Engineer: The target is a bacterial ferrous iron transporter FeoA-like domain-containing protein, possibly just one domain of it.

Target sequence: MRPLSMVPSGTEVVIVEIRGGWRSAKRLQDMGLLPGVRLRVINNMGRAPILIELNNSKLAIGRGLAQKVIVR

Starting nanobody, numbered sequentially along the chain: EVQLVESGGGLVQAGGSLRLSCAASGSTSNTLVQRWYRQAPGKQRELVASITSSGRTYYVDSVKGRFTISRDNAENTLYLQMNSLKPEDTAVYYCWDLQDTGRITDYWGQGTQVTVSS

Folding the sequences together gives this model.
């Protein structure tokens, strides 16, 4: 298990836990990111936001928030 | 492998309460996430609530404050306490278990009918 912020580009993962407070969990849930959700990392390079694919849609997630998303 | 059996469904008046149980047989040591889903007639199956292996819970907005997901690890049983029931909660309720046995695999129960009369 590892933070989403450390997942290489092109990798498919499943969310197993959210670390952090209720505000972070709410923001993630509103984006469709909660435990049990599968996603693919499209681009994770340098210090830029992480681009992911979720339900055939693309979205960018900031690295601070991505660190709180634990995946397998 | 795990087998899931839901129970506790039934007919209840609006404003009432029910507690659903999902008994797991087989190994649950590899469980990552557990959920309750529901499916109303003519609709797609939808998420109701999730609980992680650490006990953190998540709910869809329509049930938040009314439903509580919980787990008894000693009895290998997942629960859904449903309070302040509305006719809109009428559905077949399914329990779901996501496991890592070297491969991520999900398991479903057979479902239990909940009917809320107005």
């Amino acid at each position: 298990m590892r933070p989403l912020s450390m997942v290489p580009s092109g990798t498919e993962v499943v969310i197993v836990e959210i670390r952090g407070g209720w505000r972070s969990a709410k923001r993630l849930q509103d984006m469709g990111l909660l435990p049990g959700v599968r996603l693919r990392v499209i681009n994770n390079m340098g210090r830029a936001p992480i681009l992911i694919e979720l339900n055939n849609s693309k979205l960018a997630i900031g690295r601070g928030l991505a660190q709180k998303v634990i995946v397998r | 492998e795990v087998q899931l059996v839901e129970s506790g469904g039934g007919l209840v008046q609006a404003g009432g309460s029910l507690r659903l149980s999902c008994a797991a047989s087989g190994s649950t040591s590899n469980t990552l996430v557990q959920r309750w889903y529901r499916q109303a007639p003519g609709k797609q199956r939808e998420l109701v609530a999730s609980i992680t292996s650490s006990g953190r819970t998540y709910y869809v907005d329509s049930v938040k404050g009314r439903f509580t997901i919980s787990r008894d690890n000693a009895e290998n049983t997942l629960y859904l306490q449903m309070n302040s029931l509305k006719p809109e909660d009428t559905a077949v309720y399914y329990c779901w278990d996501l496991q890592d046995t070297g491969r991520i695999t999900d398991y479903w129960g057979q479902g239990t009918q909940v009917t809320v009369s107005s």

Analyst: All structures and binding effects here are predicted from computer-modelled interfaces, not measured.

Engineer: The first round mutates the binder's Tyr59 to Arg in CDR2. The tyrosine's backbone hydrogen-bonds to target Gln29. Better, worse or a tie?

Analyst: A predicted tie, so the starting design remains the reference. Arg59 only grazes Gln29, which suggests that hydrogen bond contributes little.

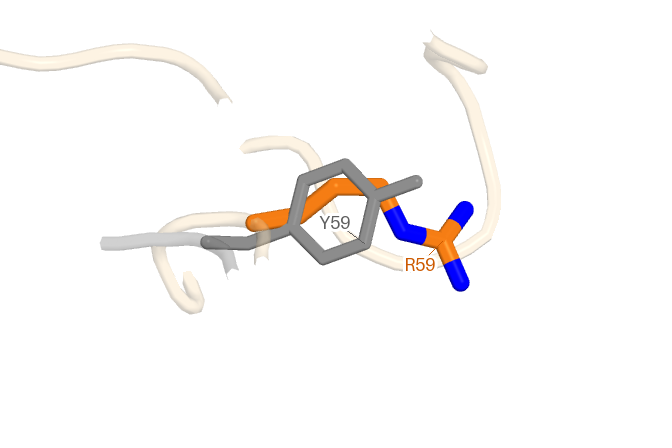
Tyr59 to Arg, with no target residue near enough to draw; close-ups show old side chains in gray, new ones in orange and target residues in blue. Throughout, dashed lines are the polar contacts of just the one model drawn; the text follows the consensus of the predictions, so the two can differ.

Engineer: Next is Ile104 to Leu in CDR3, where the isoleucine packs against target Val14. Is affinity likely to rise or fall?

Analyst: Likely to fall, and the variant has no reliable docked pose. Both residues are hydrophobic and equal in size, so shape may matter: isoleucine branches right beside the backbone, leucine farther out.

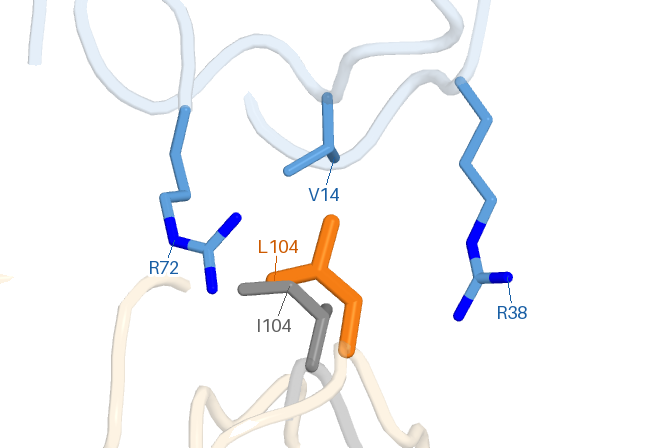
Ile104 to Leu, with target Val14, Arg38 and Arg72.

Engineer: Would Val33 to Ile with Asp100 to Gln mature affinity? Val33, in CDR1, rests on target Pro35 and Gly36, while Asp100, in CDR3, forms a salt bridge with target Arg72.

Analyst: No, predicted affinity erodes sharply, and the binding mode becomes uncertain. Isoleucine may crowd a snug spot, and glutamine lacks the charge for the bridge. Either could be responsible.

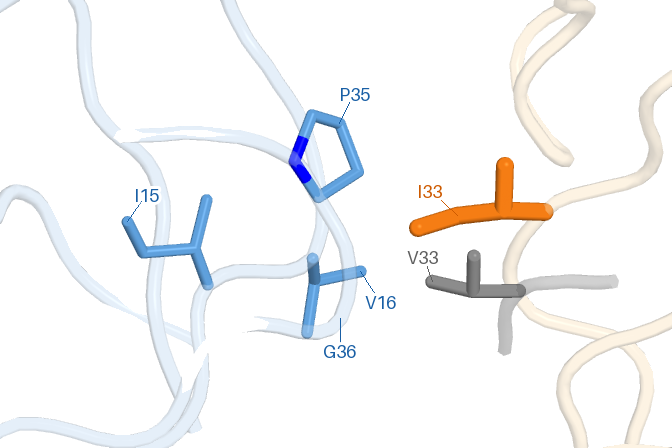
Val33 to Ile, with target Ile15, Val16, Pro35 and Gly36.

Engineer: How would you tag Val33 to Pro, Thr52 to Gly and Asp100 to Glu together? Val33 and Asp100 have those same contacts. Thr52, in CDR2, hydrogen-bonds to target Glu17 and packs against it and Pro35.

Analyst: Predicted worse, with no dependable pose. Glycine gives up the threonine's hydroxyl and packing, proline constrains the backbone, and glutamate holds the charge farther out. Their effects can't be separated.

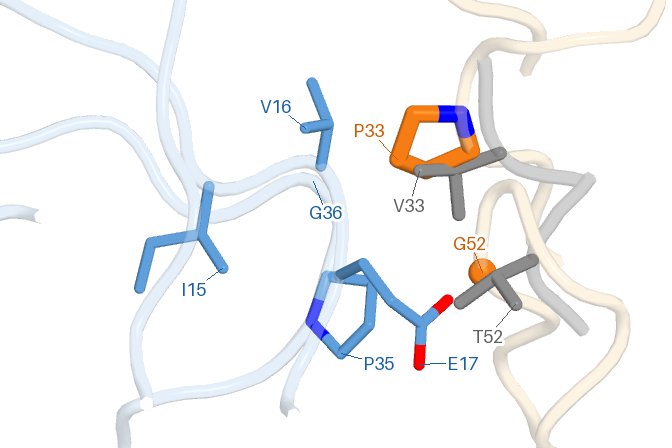
Val33 to Pro and Thr52 to Gly, with target Ile15, Val16, Glu17, Pro35 and Gly36.

Engineer: Now Leu32 to Phe, Val33 to Pro and Gly102 to Asp. Leu32 lies against target Val16, next to Val33 on target Pro35 and Gly36. Gly102, in CDR3, has no steady contact. Gain or loss?

Analyst: A large loss is expected, and no convincing complex emerges. A bulky ring beside a proline could distort CDR1, though the aspartate may contribute too.

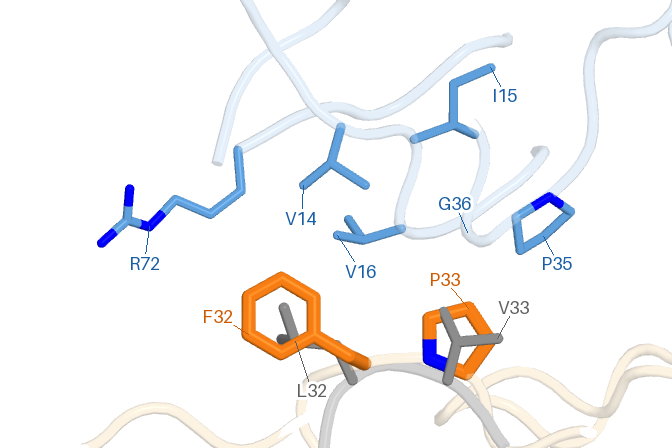
Val33 to Pro and Leu32 to Phe, overlaid on the reference pose, with target Val14, Ile15, Val16, Pro35, Gly36 and Arg72.

Engineer: Is Arg35 to Tyr a maturing change? This CDR1 arginine hydrogen-bonds to the backbone of target Pro35 and packs on Gly36.

Analyst: No, predicted affinity drops steeply, and the binder can't be placed with confidence. Arginine's long, flexible side chain suits donating a hydrogen bond to a backbone carbonyl. A rigid tyrosine ring probably can't reproduce that geometry.

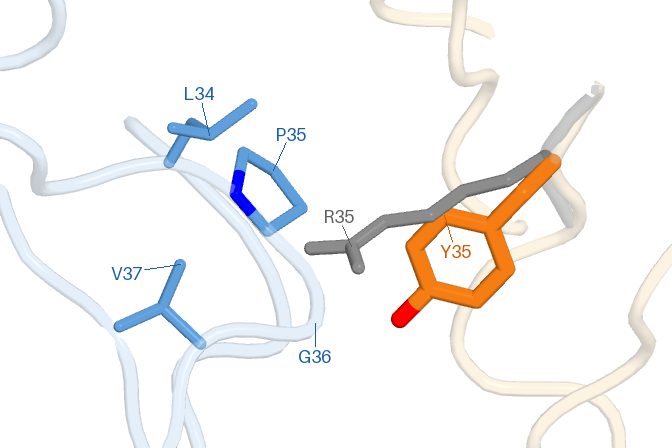
Arg35 to Tyr, overlaid on the reference pose, with target Leu34, Pro35, Gly36 and Val37.

Engineer: What's the verdict on Thr52 to Pro alone, replacing the residue that meets target Glu17 and Pro35?

Analyst: Worse in the prediction, with the pose unresolved. Like glycine earlier, proline has no hydroxyl to offer Glu17, and it may also strain CDR2.

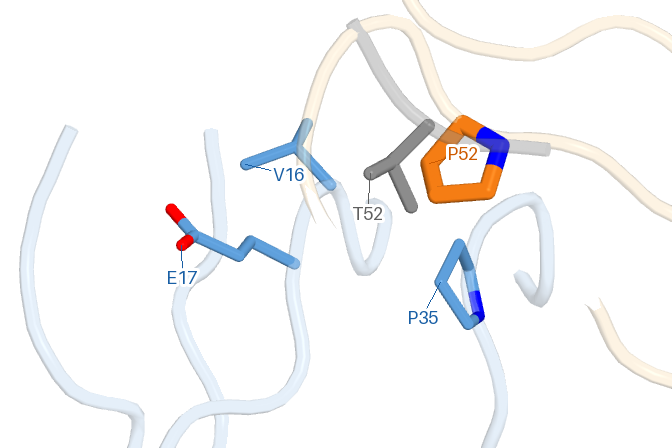
Thr52 to Pro, with target Val16, Glu17 and Pro35.

Engineer: Arg103, in CDR3, makes no lasting contact with the target. Should Arg103 to Tyr gain or lose affinity?

Analyst: Likely neither; affinity probably holds. Tyr103 also stays clear of the target, which may explain the tolerance. Neighbouring Ile104 picks up packing on target Arg38, but the reference is unchanged.

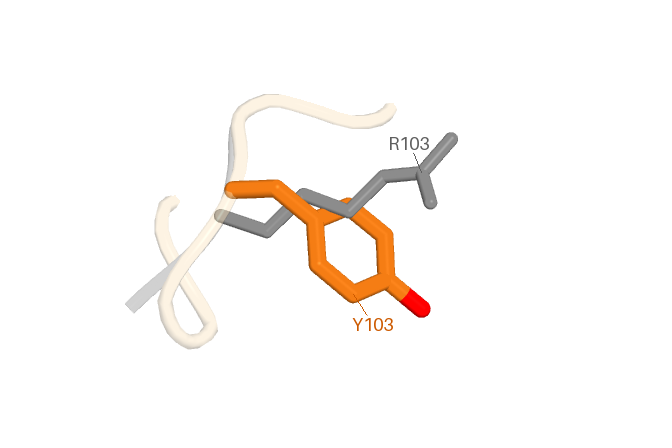
Arg103 to Tyr, with no target residue within drawing range.

Engineer: Would Leu32 to Glu, Tyr58 to Leu and Ile104 to His improve affinity? Leu32 and Ile104 touch target Val16 and Val14 respectively. Tyr58, in CDR2, covers target Ile18, Leu34 and Pro35.

Analyst: No, it is predicted to bind far more weakly, with no trustworthy pose. Polar groups replace hydrophobic contacts and an aromatic ring disappears, so the damage could have several sources.

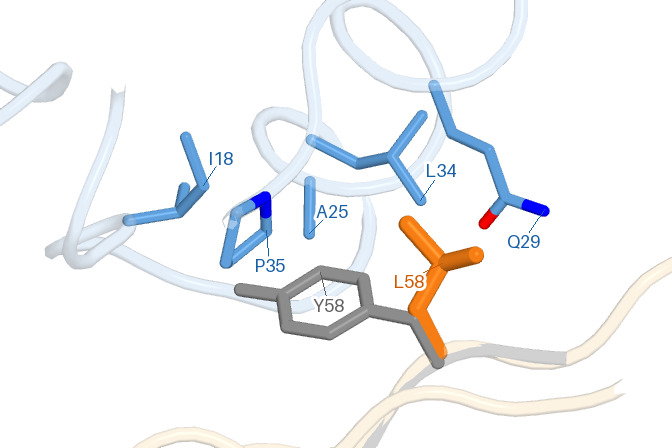
Tyr58 to Leu, overlaid on the reference pose, with target Ile18, Ala25, Gln29, Leu34 and Pro35.

Engineer: Ser50, in CDR2, just brushes target Leu34 and Pro35. How does Ser50 to Thr rate?

Analyst: Far better by prediction, and it becomes the reference. The contacts don't explain so large a gain: Thr50 still only brushes those residues, and Tyr58 loses its packing on target Ile18. The added methyl group might fill space near that hydrophobic patch or steady CDR2.

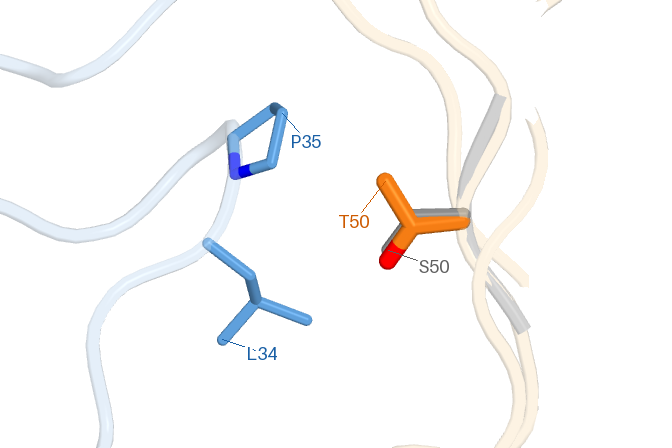
Ser50 to Thr, with target Leu34 and Pro35.

Engineer: In this reference, Tyr58 packs against target Pro35. Which way does Tyr58 to Gly move affinity?

Analyst: Likely far down. Gly58 has no steady contact. The binder's Arg56 gains packing and a salt bridge with target Glu17 but loses its hydrogen bond to the Gly20 backbone, and the binder's Leu98 meets target Gly36. Those rearrangements apparently can't replace the ring.

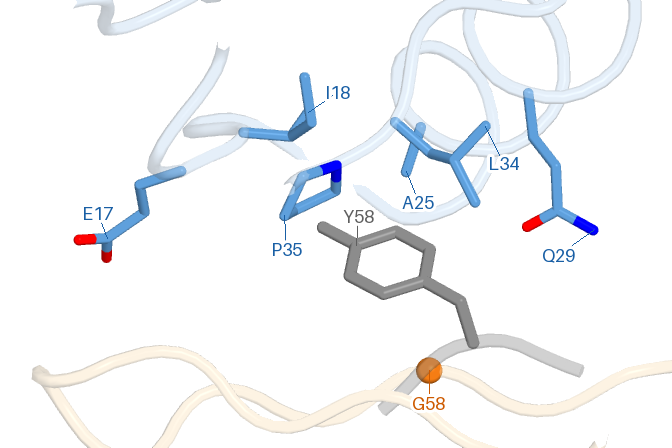
Tyr58 to Gly, with target Glu17, Ile18, Ala25, Gln29, Leu34 and Pro35.

Engineer: Does Tyr58 to Phe with Leu98 to Ile mature affinity? Tyr58 sits on target Pro35, and Leu98, in CDR3, on target Val14.

Analyst: Yes, predicted affinity improves, and the new reference carries both mutations. Phe58 packs on target Ile18, Leu34 and Pro35, while Ile98 lightly touches target Val14, Gly36 and Arg38. Salt bridges form from binder Asp61 to target Lys26 and from binder Asp106 to target Arg38. A ring without a hydroxyl plausibly suits the nonpolar patch, but neither mutation is isolated.

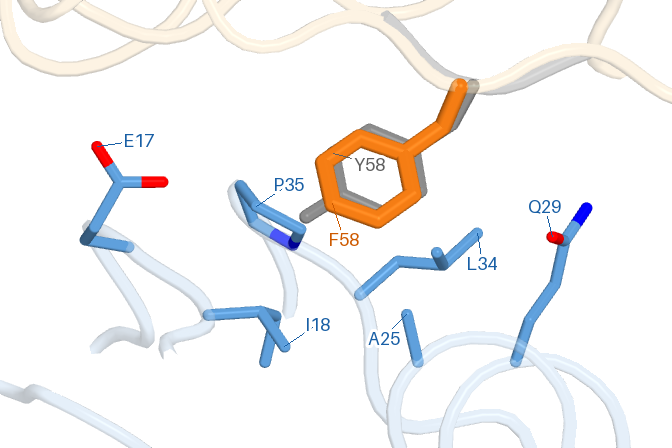
Tyr58 to Phe, with target Glu17, Ile18, Ala25, Gln29, Leu34 and Pro35.

Engineer: Next come Tyr59 to Ile and Ile98 to Thr. Tyr59 has its backbone hydrogen bond to target Gln29, and Ile98 those light contacts. Your call?

Analyst: Predicted much worse. Ile59 keeps the hydrogen bond, Thr98 skims only target Arg38, and the binder's Ile104 stops packing on Arg38. A smaller, polar residue at 98 might support CDR3 less well, but these modest shifts don't fully account for the drop.

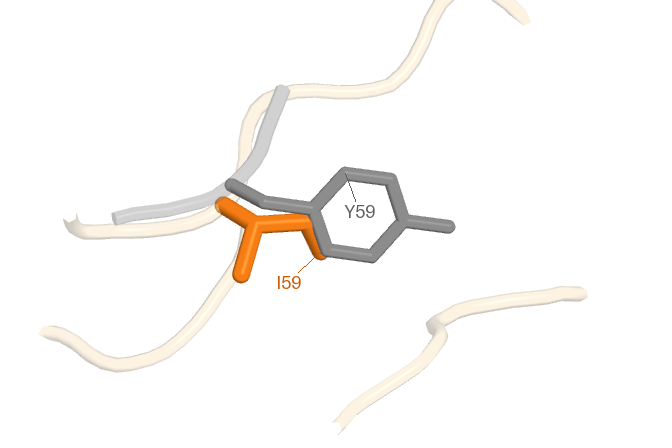
Tyr59 to Ile, with no target residue close enough to show.

Engineer: What about Thr50 to Ser, Ser53 to Arg and Phe58 to Tyr, all in CDR2? Thr50 now packs on target Pro35, Ser53 has no steady contact, and Phe58 spans target Ile18, Leu34 and Pro35.

Analyst: Likely a large loss of affinity. Ser50 scarcely reaches Pro35, Tyr58 keeps Ile18 and Pro35 but misses Leu34, and Arg53 finds no partner. Undoing the earlier gain at 50 probably contributes, though the other mutations may too.

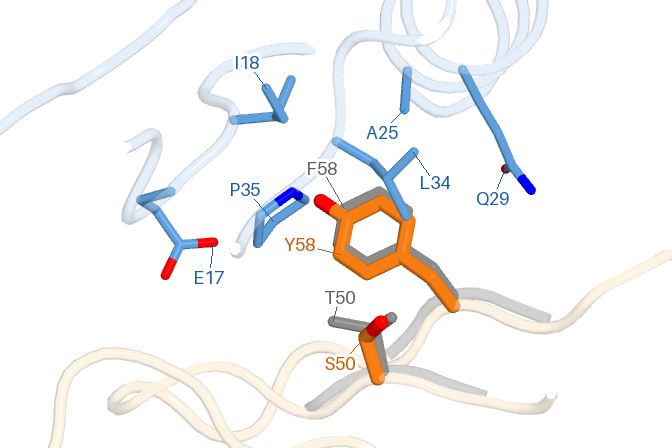
Phe58 to Tyr and Thr50 to Ser, with target Glu17, Ile18, Ala25, Gln29, Leu34 and Pro35.

Engineer: Would Asp100 to Lys with Thr105 to Val count as maturation? In CDR3, Asp100 packs against target Arg72 and salt-bridges it, and Thr105 grazes target Arg38.

Analyst: No, computed affinity erodes. Lys100 still packs on Arg72 but without the bridge, and Val105 still grazes Arg38. The binder's Leu32 and Ile98 gain packing on target Val14, and Ile104 on target Glu12, while Val33 leaves target Val16 and Phe58 leaves target Ile18 and Leu34. Putting a positive charge beside an arginine is the likelier cause, though it isn't tested alone.

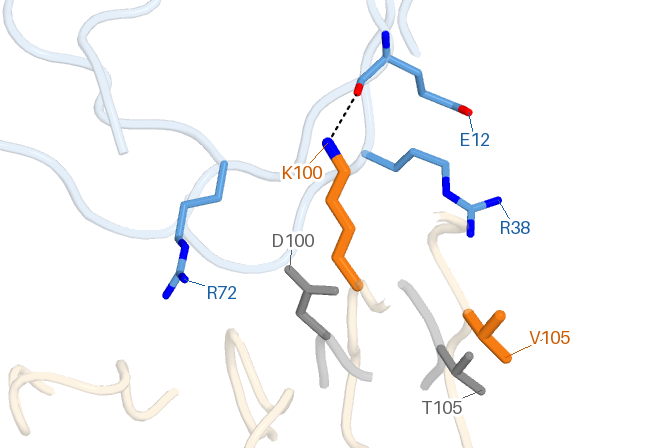
Asp100 to Lys and Thr105 to Val, with target Glu12, Arg38 and Arg72.

Engineer: How would you label Leu32 to Ile with Arg56 to Tyr? Leu32 contacts target Val16 and Arg72. Arg56, in CDR2, hydrogen-bonds to the backbone of target Ile18 and Gly20.

Analyst: Far worse as modelled, without a settled pose. Tyrosine is unlikely to bridge backbone carbonyls as arginine's branched tip can, and the altered shape at 32 could also cost something.

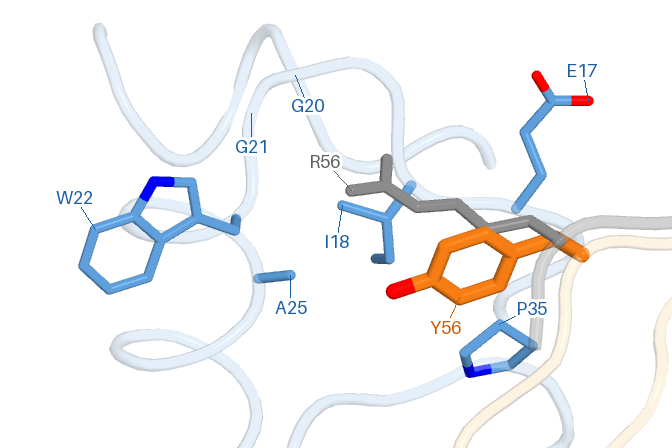
Arg56 to Tyr, with target Glu17, Ile18, Gly20, Gly21, Trp22, Ala25 and Pro35.

Engineer: Now Val33 to Gln and Thr52 to Lys. Val33 rests on target Val16, Pro35 and Gly36, and Thr52 retains its contacts with target Glu17 and Pro35. Stronger or weaker?

Analyst: Likely much weaker, and the docking is uncertain. Lysine could in principle pair with Glu17, but both replacements are long and polar, and may not fit where compact residues sat.

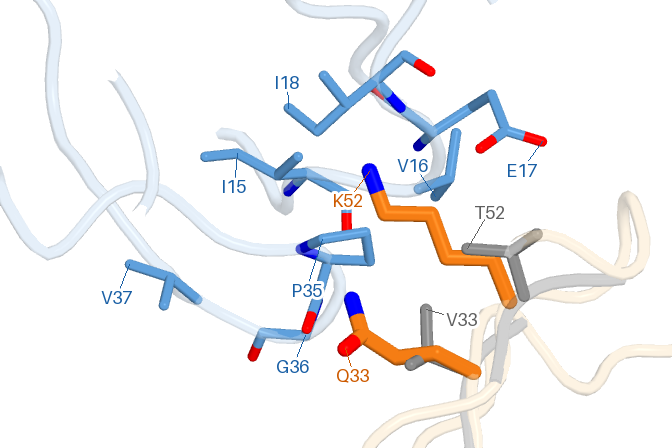
Val33 to Gln and Thr52 to Lys, overlaid on the reference pose, with target Ile15, Val16, Glu17, Ile18, Pro35, Gly36 and Val37.

Engineer: Would Thr50 to Leu, Gly102 to Pro and Ile104 to Val mature affinity? Thr50 packs on target Pro35, and Gly102 has no steady contact. Ile104 packs on target Val14 and Arg38, with a backbone hydrogen bond to Arg38.

Analyst: Yes, a gain is predicted, making this the reference. Leu50 covers target Leu34 as well as Pro35. Pro102 brushes target Arg72, and Val104 packs on Val14 and Arg72 while keeping the hydrogen bond. The binder's Phe58 adds target Ala25, and Thr101 gains a backbone hydrogen bond to Arg72. Leucine may fill the hydrophobic patch better and proline may stiffen CDR3, but the credit can't be divided.

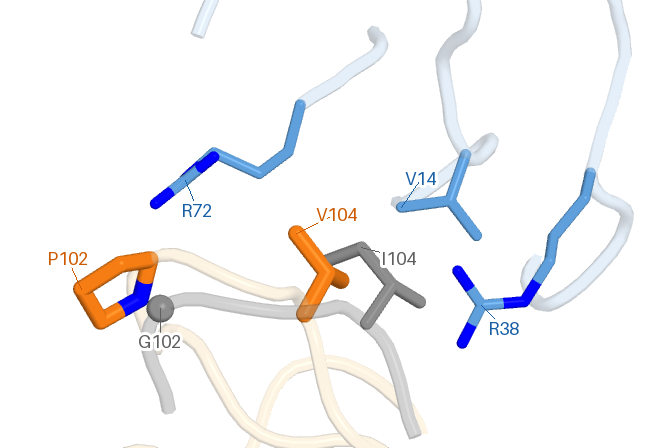
Ile104 to Val and Gly102 to Pro, with target Val14, Arg38 and Arg72.

Engineer: Which design is best overall?

Analyst: That last one, predicted to bind far better than the start, with a confidently modelled interface. It carries Ser50 to Leu, Tyr58 to Phe, Leu98 to Ile, Gly102 to Pro and Ile104 to Val.

Final sequence: EVQLVESGGGLVQAGGSLRLSCAASGSTSNTLVQRWYRQAPGKQRELVALITSSGRTFYVDSVKGRFTISRDNAENTLYLQMNSLKPEDTAVYYCWDIQDTPRVTDYWGQGTQVTVSS

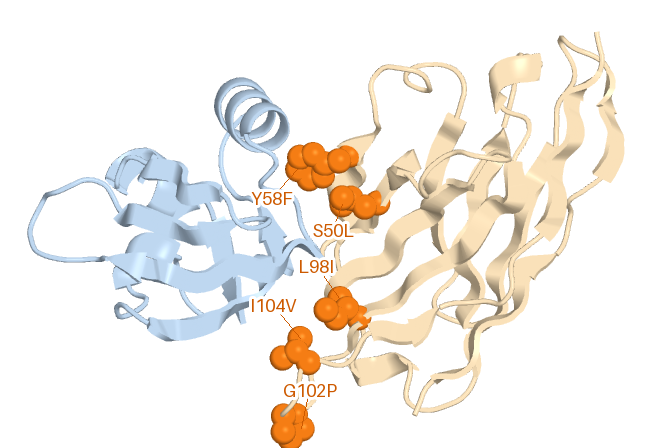
The whole final complex, with the target pale blue, the binder pale orange and side chains that differ from the start as orange spheres.

Engineer: So what does this target want from a binder?

Analyst: The predictions favor hydrophobic cover around target Leu34 and Pro35, from a residue larger than serine at binder position 50 and an aromatic ring at 58. Along target Val14, Val16 and Gly36, they favor Leu32, a compact Val33, and valine or isoleucine at 104.

They also favor keeping the binder's polar anchors: Arg35 and Arg56 for the target's backbone, the hydroxyls of Thr52 and Ser54 for target Glu17, Asp100 for target Arg72, and Asp106 for target Arg38. Of these, only Arg35 and Thr52 are mutated alone, and Ser54 and Asp106 are never varied.

The predictions argue against tyrosine at 35, proline at 52, glycine at 58 and leucine at 104. Less certainly, because the evidence comes from combined mutations, they disfavor longer side chains at 33, polar residues on the hydrophobic contacts and a positive charge facing target Arg72.